User: The target is an aldolase from Alphaproteobacteria.

Target sequence: MPNKKLSTTHEVNHALMTELEFKAVARRNKLLGYWLGDMMGLDEAAAEDYAIQVVYSDLEEPGDEDVIRKVMADIGENNLDVSEENIRQELDHLIRVARGQIEDESQ

Starting minibinder: QSFFKKFIELIQLLIEYNKTGDKETAEKIIDLLDDLYEESKDDPEISKIFKEMIEELESDSSPVSKEGMLALVKLIVKLMK

In silico complex, binder last:
């Protein structure tokens, strides 16, 4: 079993993980926006604007339900064949991608 | 990272302020925005965002406008690249 010397290390790691988690969630939502923007046929400028709207949608309430609600509405408006379950699976995939990208950039 | 860390703190305080209207939180936000404004004076596009938010908060507007929040999100997206 690992030794418990966590009080100072835990506080430093917690603060860093909080910053990294914020970056990871924002990066994930940006990636989701580009993924859907590509499906919608958006050009580069429009895709960036869409990604900004997706990132914004997740800031006001905890959890992922606001971002899911937004993208499901956009999917419906654009007649995309993407289910809510597909979005939840993609979010789970993209958070892992985002964490990896943030980790690589920190080195 | 000091700038980006201040930026994350700003977002968190703004979310809290928009829910509560707490004046002590608004004062912390204004102090942080003053720092960010001074640090960004060489970039008028960035510093304008912070200046306009300071003016909005000093006019006793609550909550901060959606337009102001979107400008910060655009900056987040740009800075993460």

Reply: All structures and binding effects discussed here are computational predictions, with no experimental measurements behind them.

User: The first trial is V77L, in binder helix 4, where valine rests against target K30 and I52. Is binding tightened or loosened?

Reply: Tightened, by the look of the prediction. Leucine keeps K30 and trades I52 for target V55, while binder M80 loses a backbone hydrogen bond to target R27. The longer side chain probably fits better. V77L becomes the reference.

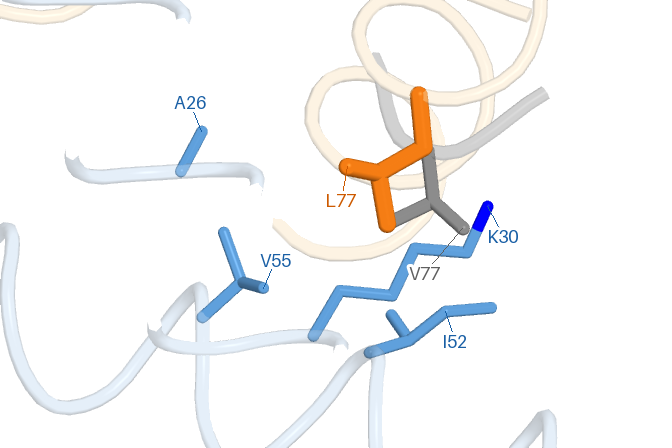
V77L beside target A26, K30, I52 and V55, with the old side chain gray, the new one orange and target residues blue. Only one of the repeated predictions is pictured each time, with dashes for its possible hydrogen bonds; the text goes by what most predictions agree on, which may be fewer bonds.

User: The binder's terminal K81 only grazes target R27 and K30. Would K81N outcompete the reference?

Reply: Plausibly not; they are predicted to be evenly matched. Asparagine brushes the same residues just as lightly, so the reference stays.

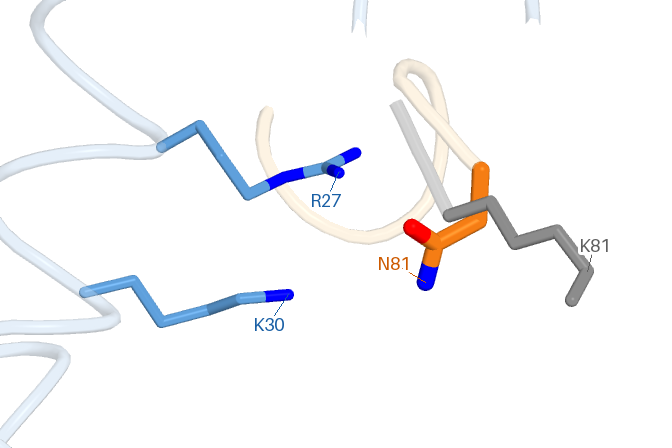
K81N near target R27 and K30.

User: V73, in binder helix 4, nestles against target I52, V55 and Y56. Predict the consequence of V73T for target engagement.

Reply: Much weaker engagement is expected. Threonine is similar in size and keeps those neighbors, but its hydroxyl is probably costly to bury in a hydrophobic patch.

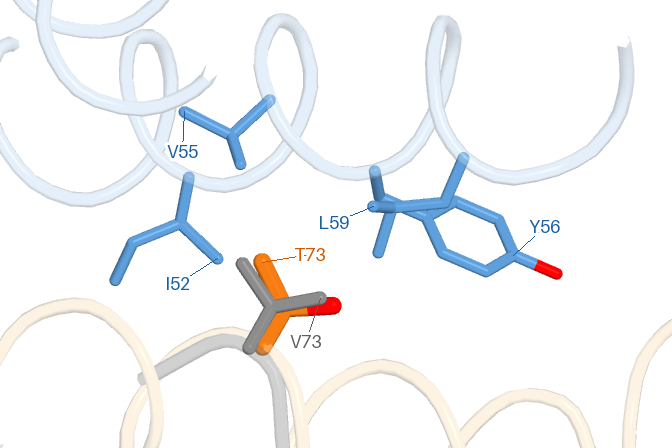
V73T among target I52, V55, Y56 and L59.

User: Binder I29, in helix 2, has no stable target contact, while M69, in helix 4, leans on target Y56. Does I29V/M69Q represent an improvement?

Reply: No, a large predicted regression, with no reliable placement of the binder. Polar glutamine may suit Y56 poorly, though I29V could also contribute.

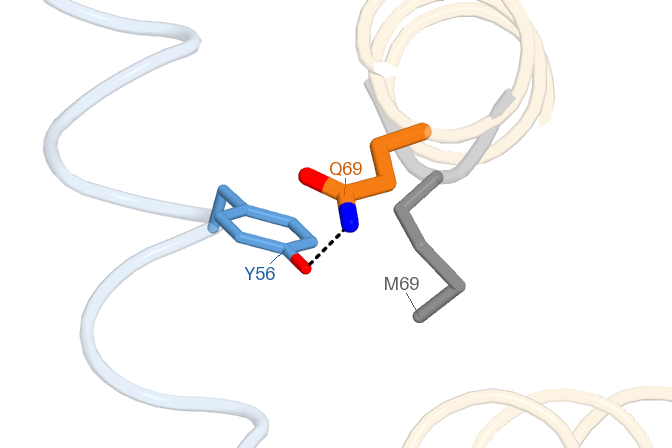
M69Q beside target Y56.

User: K5, in binder helix 1, skims target E19, and V73 sits on target I52, V55 and Y56. Does K5Y/V73M weaken binding?

Reply: Yes, severely in the prediction, and no dependable bound arrangement emerges. Methionine may be too long for valine's space, but the two substitutions cannot be separated.

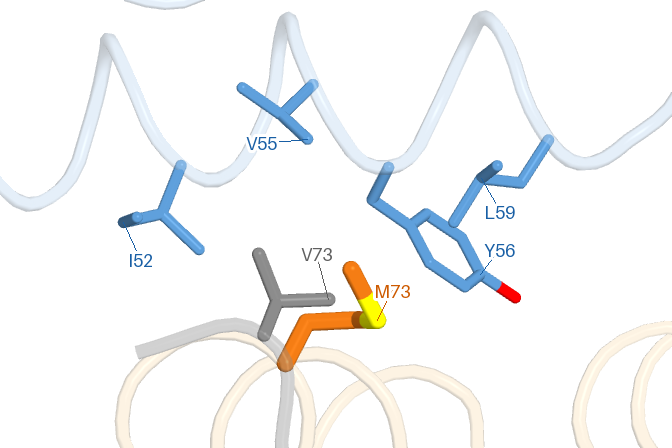
V73M with target I52, V55, Y56 and L59.

User: Binder K19, in helix 1, lightly touches target E60 and E61. Does K19I strengthen binding?

Reply: No, predicted binding gets much weaker. Isoleucine meets target P62, but binder I15, L70 and L77 lose contact with target E60, Q53 and V55, respectively. Lysine's positive charge may help position the binder beside the acidic pair.

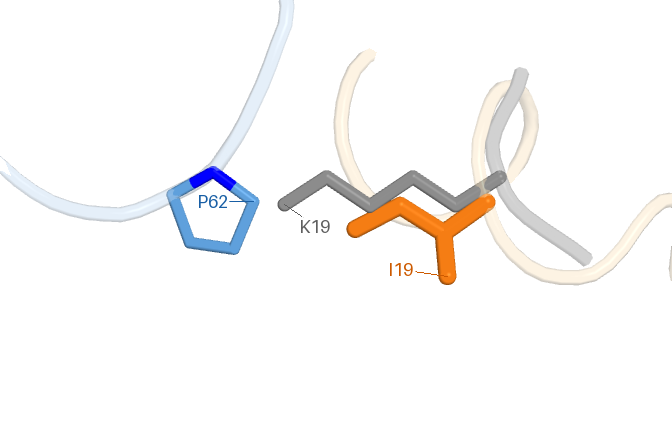
K19I near target P62, with the old binder laid onto the new pose.

User: L70, in binder helix 4, lies against target I52, Q53 and Y56. With L70Y, is binding tightened or loosened?

Reply: Seemingly neither, as modelled. Tyrosine touches the same residues, suggesting room for a ring but little benefit from one. The reference keeps leucine.

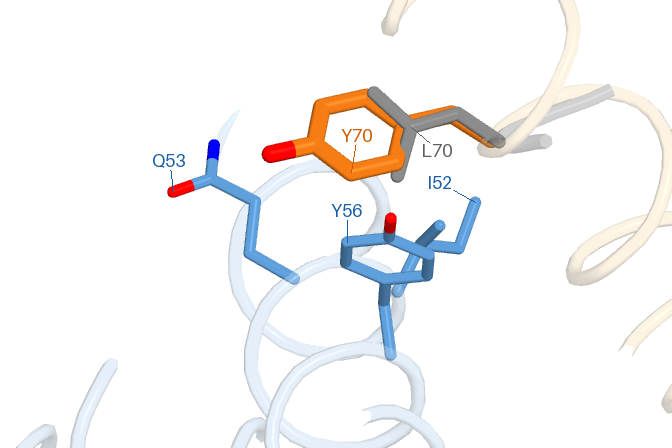
L70Y beside target I52, Q53 and Y56.

User: Binder Q12, in helix 1, has no consistent partner, while V73 contacts target I52, V55 and Y56. Would Q12M/V73T outcompete the reference?

Reply: No, it is predicted to lose badly, and its placement is uncertain. V73T alone is already very damaging, so this says little about Q12M.

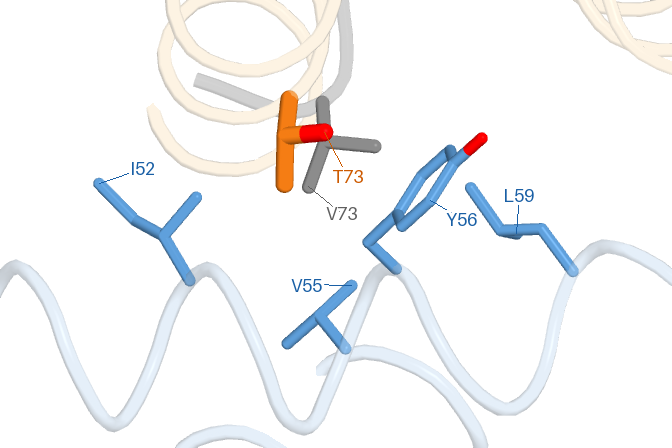
V73T next to target I52, V55, Y56 and L59.

User: Binder L77 presses on target K30 and V55. Predict the consequence of L77I for engagement.

Reply: Probably weaker engagement, going by the prediction. Isoleucine touches K30 and I52, as valine does, and gives up V55. Both branch close to the backbone, so shape seems to matter beyond hydrophobicity.

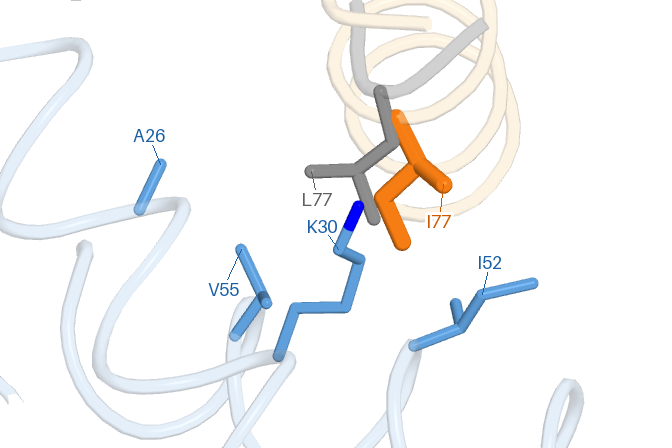
L77I among target A26, K30, I52 and V55.

User: In binder helix 1, K5 grazes target E19 and I11 rests on target L59. Is K5R/I11N an improvement?

Reply: No, a large computed regression. Arginine still only brushes E19, and asparagine stays against L59. Placing a polar amide against leucine is the likelier cause, although neither substitution is isolated.

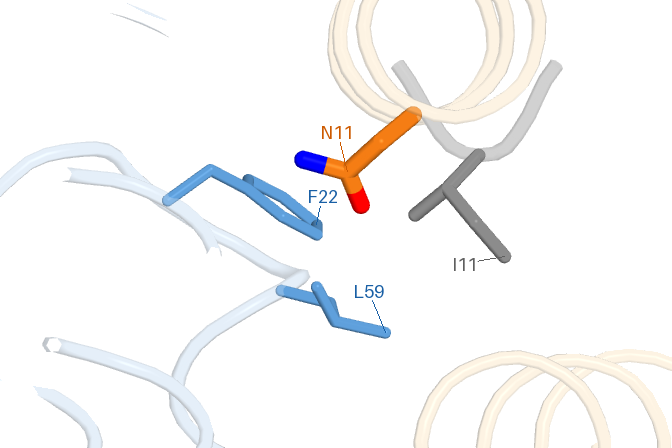
I11N near target F22 and L59.

User: Binder K5 makes only glancing contact with target E19. Does K5M weaken binding?

Reply: No, it is predicted to strengthen it. Methionine settles against target E19 and F22, and binder I15 gains contact with target Y56. A flexible nonpolar chain plausibly suits the F22 ring better than a charged one. The reference is now K5M/V77L.

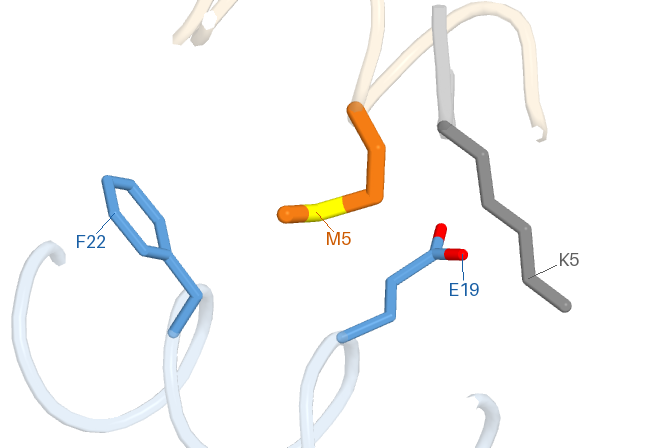
K5M beside target E19 and F22.

User: In this reference, binder L77 rests on target V55. Does the reversal L77V strengthen binding?

Reply: No, modelled binding gets much weaker. Valine only skims target K30, I52 and V55. Binder I15, L70 and M80 lose packing against target Y56, I52 and R27, respectively. M80 regains its backbone hydrogen bond to R27, which apparently cannot make up for leucine's reach.

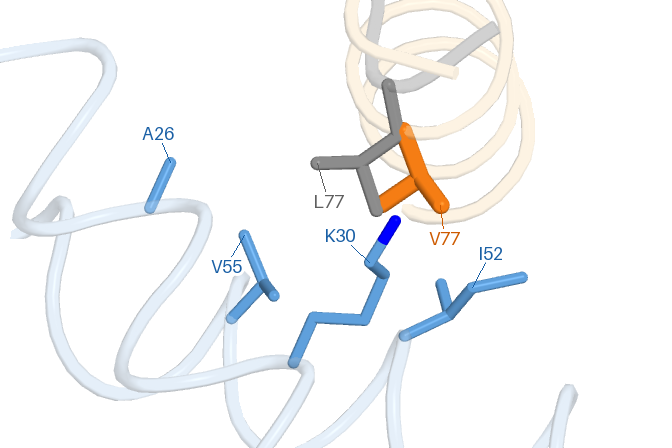
L77V with target A26, K30, I52 and V55.

User: Binder M69 leans on target Y56, and K81 now has no stable contact. With M69I/K81N, is binding tightened or loosened?

Reply: Tightened, according to the prediction. Isoleucine keeps Y56, asparagine hydrogen-bonds to target R27, and binder Q12 reaches target L59. K81N alone is neutral in an earlier reference, hinting that the less flexible isoleucine helps, but the new hydrogen bond may contribute too. Both substitutions join the reference.

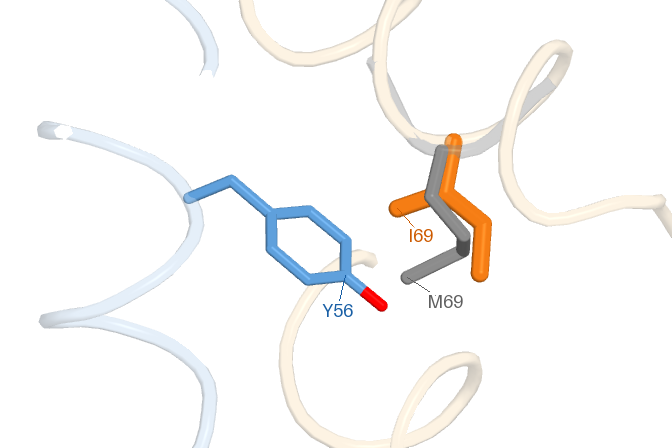
M69I beside target Y56.

User: F4, in binder helix 1, lies across target E19, F22 and K23. Would F4W outcompete the reference?

Reply: No, it is expected to lose by a wide margin. Tryptophan keeps those neighbors and hydrogen-bonds to E19, while binder I8, I76 and L77 gain contacts. However, binder S2 loses its hydrogen bond to E19, M5 leaves F22, and Q12 leaves target L59. The larger ring may shift helix 1, but these mixed changes do not clearly explain so large a loss.

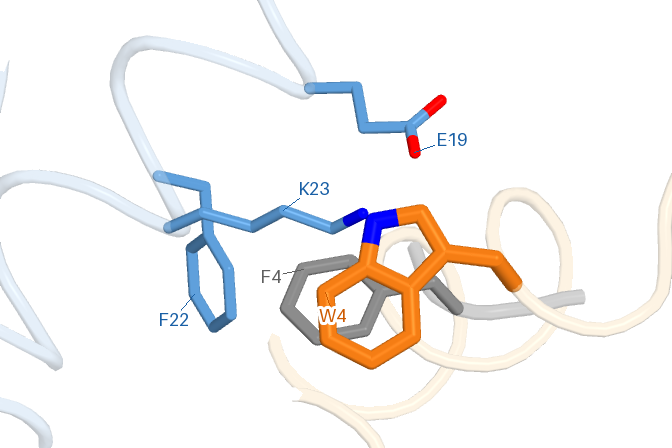
F4W against target E19, F22 and K23.

User: Binder F4 and M5 both touch target E19 and F22, and F4 also meets K23. Predict the consequence of F4L/M5L.

Reply: Weaker engagement is predicted. Both leucines lose F22 while keeping the other partners, and binder M80 loses its packing against target R27. Poorer coverage of F22 is the likely cause, with neither substitution singled out.

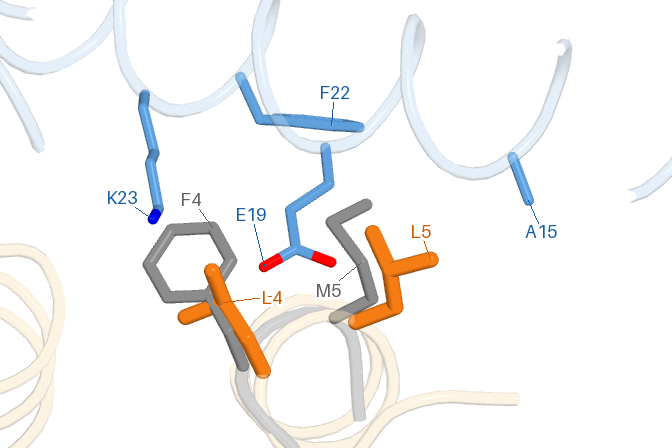
F4L/M5L near target A15, E19, F22 and K23.

User: Binder Q12 now rests against target L59. Does Q12N represent an improvement?

Reply: No, a large predicted regression. Asparagine finds no lasting contact. Binder M5 and I15 lose target F22 and Y56, respectively, and N81 loses its hydrogen bond to target R27. Since the amide is retained, the shorter reach is probably responsible.

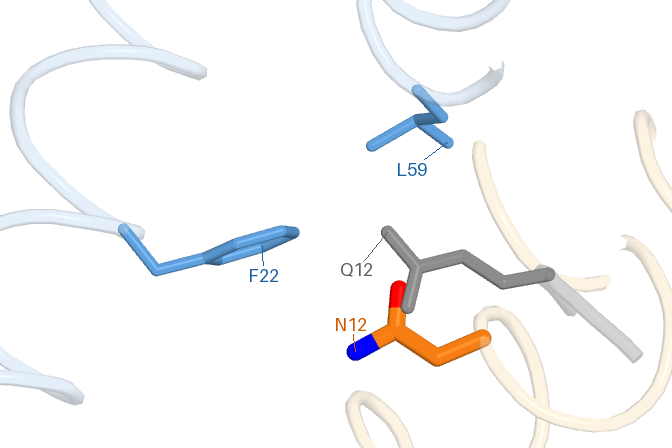
Q12N near target F22 and L59.

User: Binder M53, in helix 3, makes no regular target contact, and I69 sits against target Y56. Does M53T/I69Q weaken binding?

Reply: Yes, greatly, as computed. Glutamine stays against Y56 and adds a hydrogen bond to it. Binder L77 gains target I52, while Q12 loses target L59. Both variants with Q69 fare badly, suggesting a nonpolar preference, though each carries another substitution that might disturb the binder's fold.

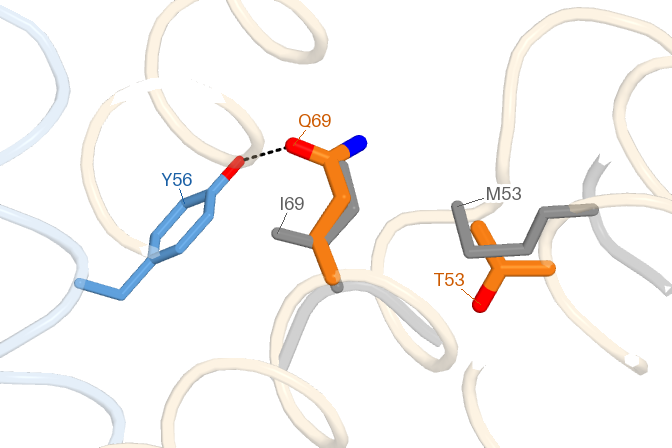
M53T/I69Q with target Y56.

User: Which design is best overall?

Reply: K5M/M69I/V77L/K81N, which has a confidently modelled interface and is predicted to bind far better than the start.

Its sequence: QSFFMKFIELIQLLIEYNKTGDKETAEKIIDLLDDLYEESKDDPEISKIFKEMIEELESDSSPVSKEGILALVKLILKLMN

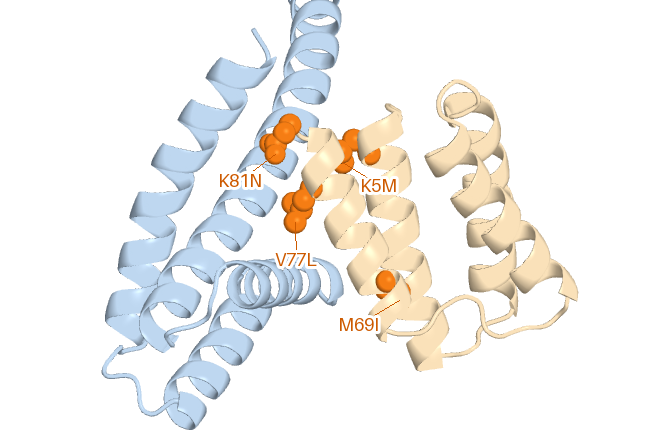
The final complex, with the target pale blue, the binder pale orange and side chains that differ from the start as orange spheres.

User: What does this target want from a binder?

Reply: The predictions favor a closely fitted, mostly nonpolar face on binder helices 1 and 4. In helix 1, that means phenylalanine at 4 and methionine at 5 covering target F22 alongside binder I8, with hydrophobic I11 and I15 and the long Q12 against target L59. In helix 4, they favor a nonpolar residue at 69 on target Y56, compact valine at 73 against target I52, V55 and Y56, and leucine at 77 reaching V55. Position 70 accepts leucine or tyrosine.

At the edges, binder K19 forms a salt bridge with target E60, while S2 and N81 hydrogen-bond to target E19 and R27, respectively.

The predictions disfavor a hydroxyl at 73, valine or isoleucine at 77, tryptophan at 4, a shorter amide at 12 and isoleucine at 19. Paired substitutions also caution against amides at 11 and 69, methionine at 73, and leucines at 4 and 5. An added hydrogen bond seems a poor trade for well-fitted packing.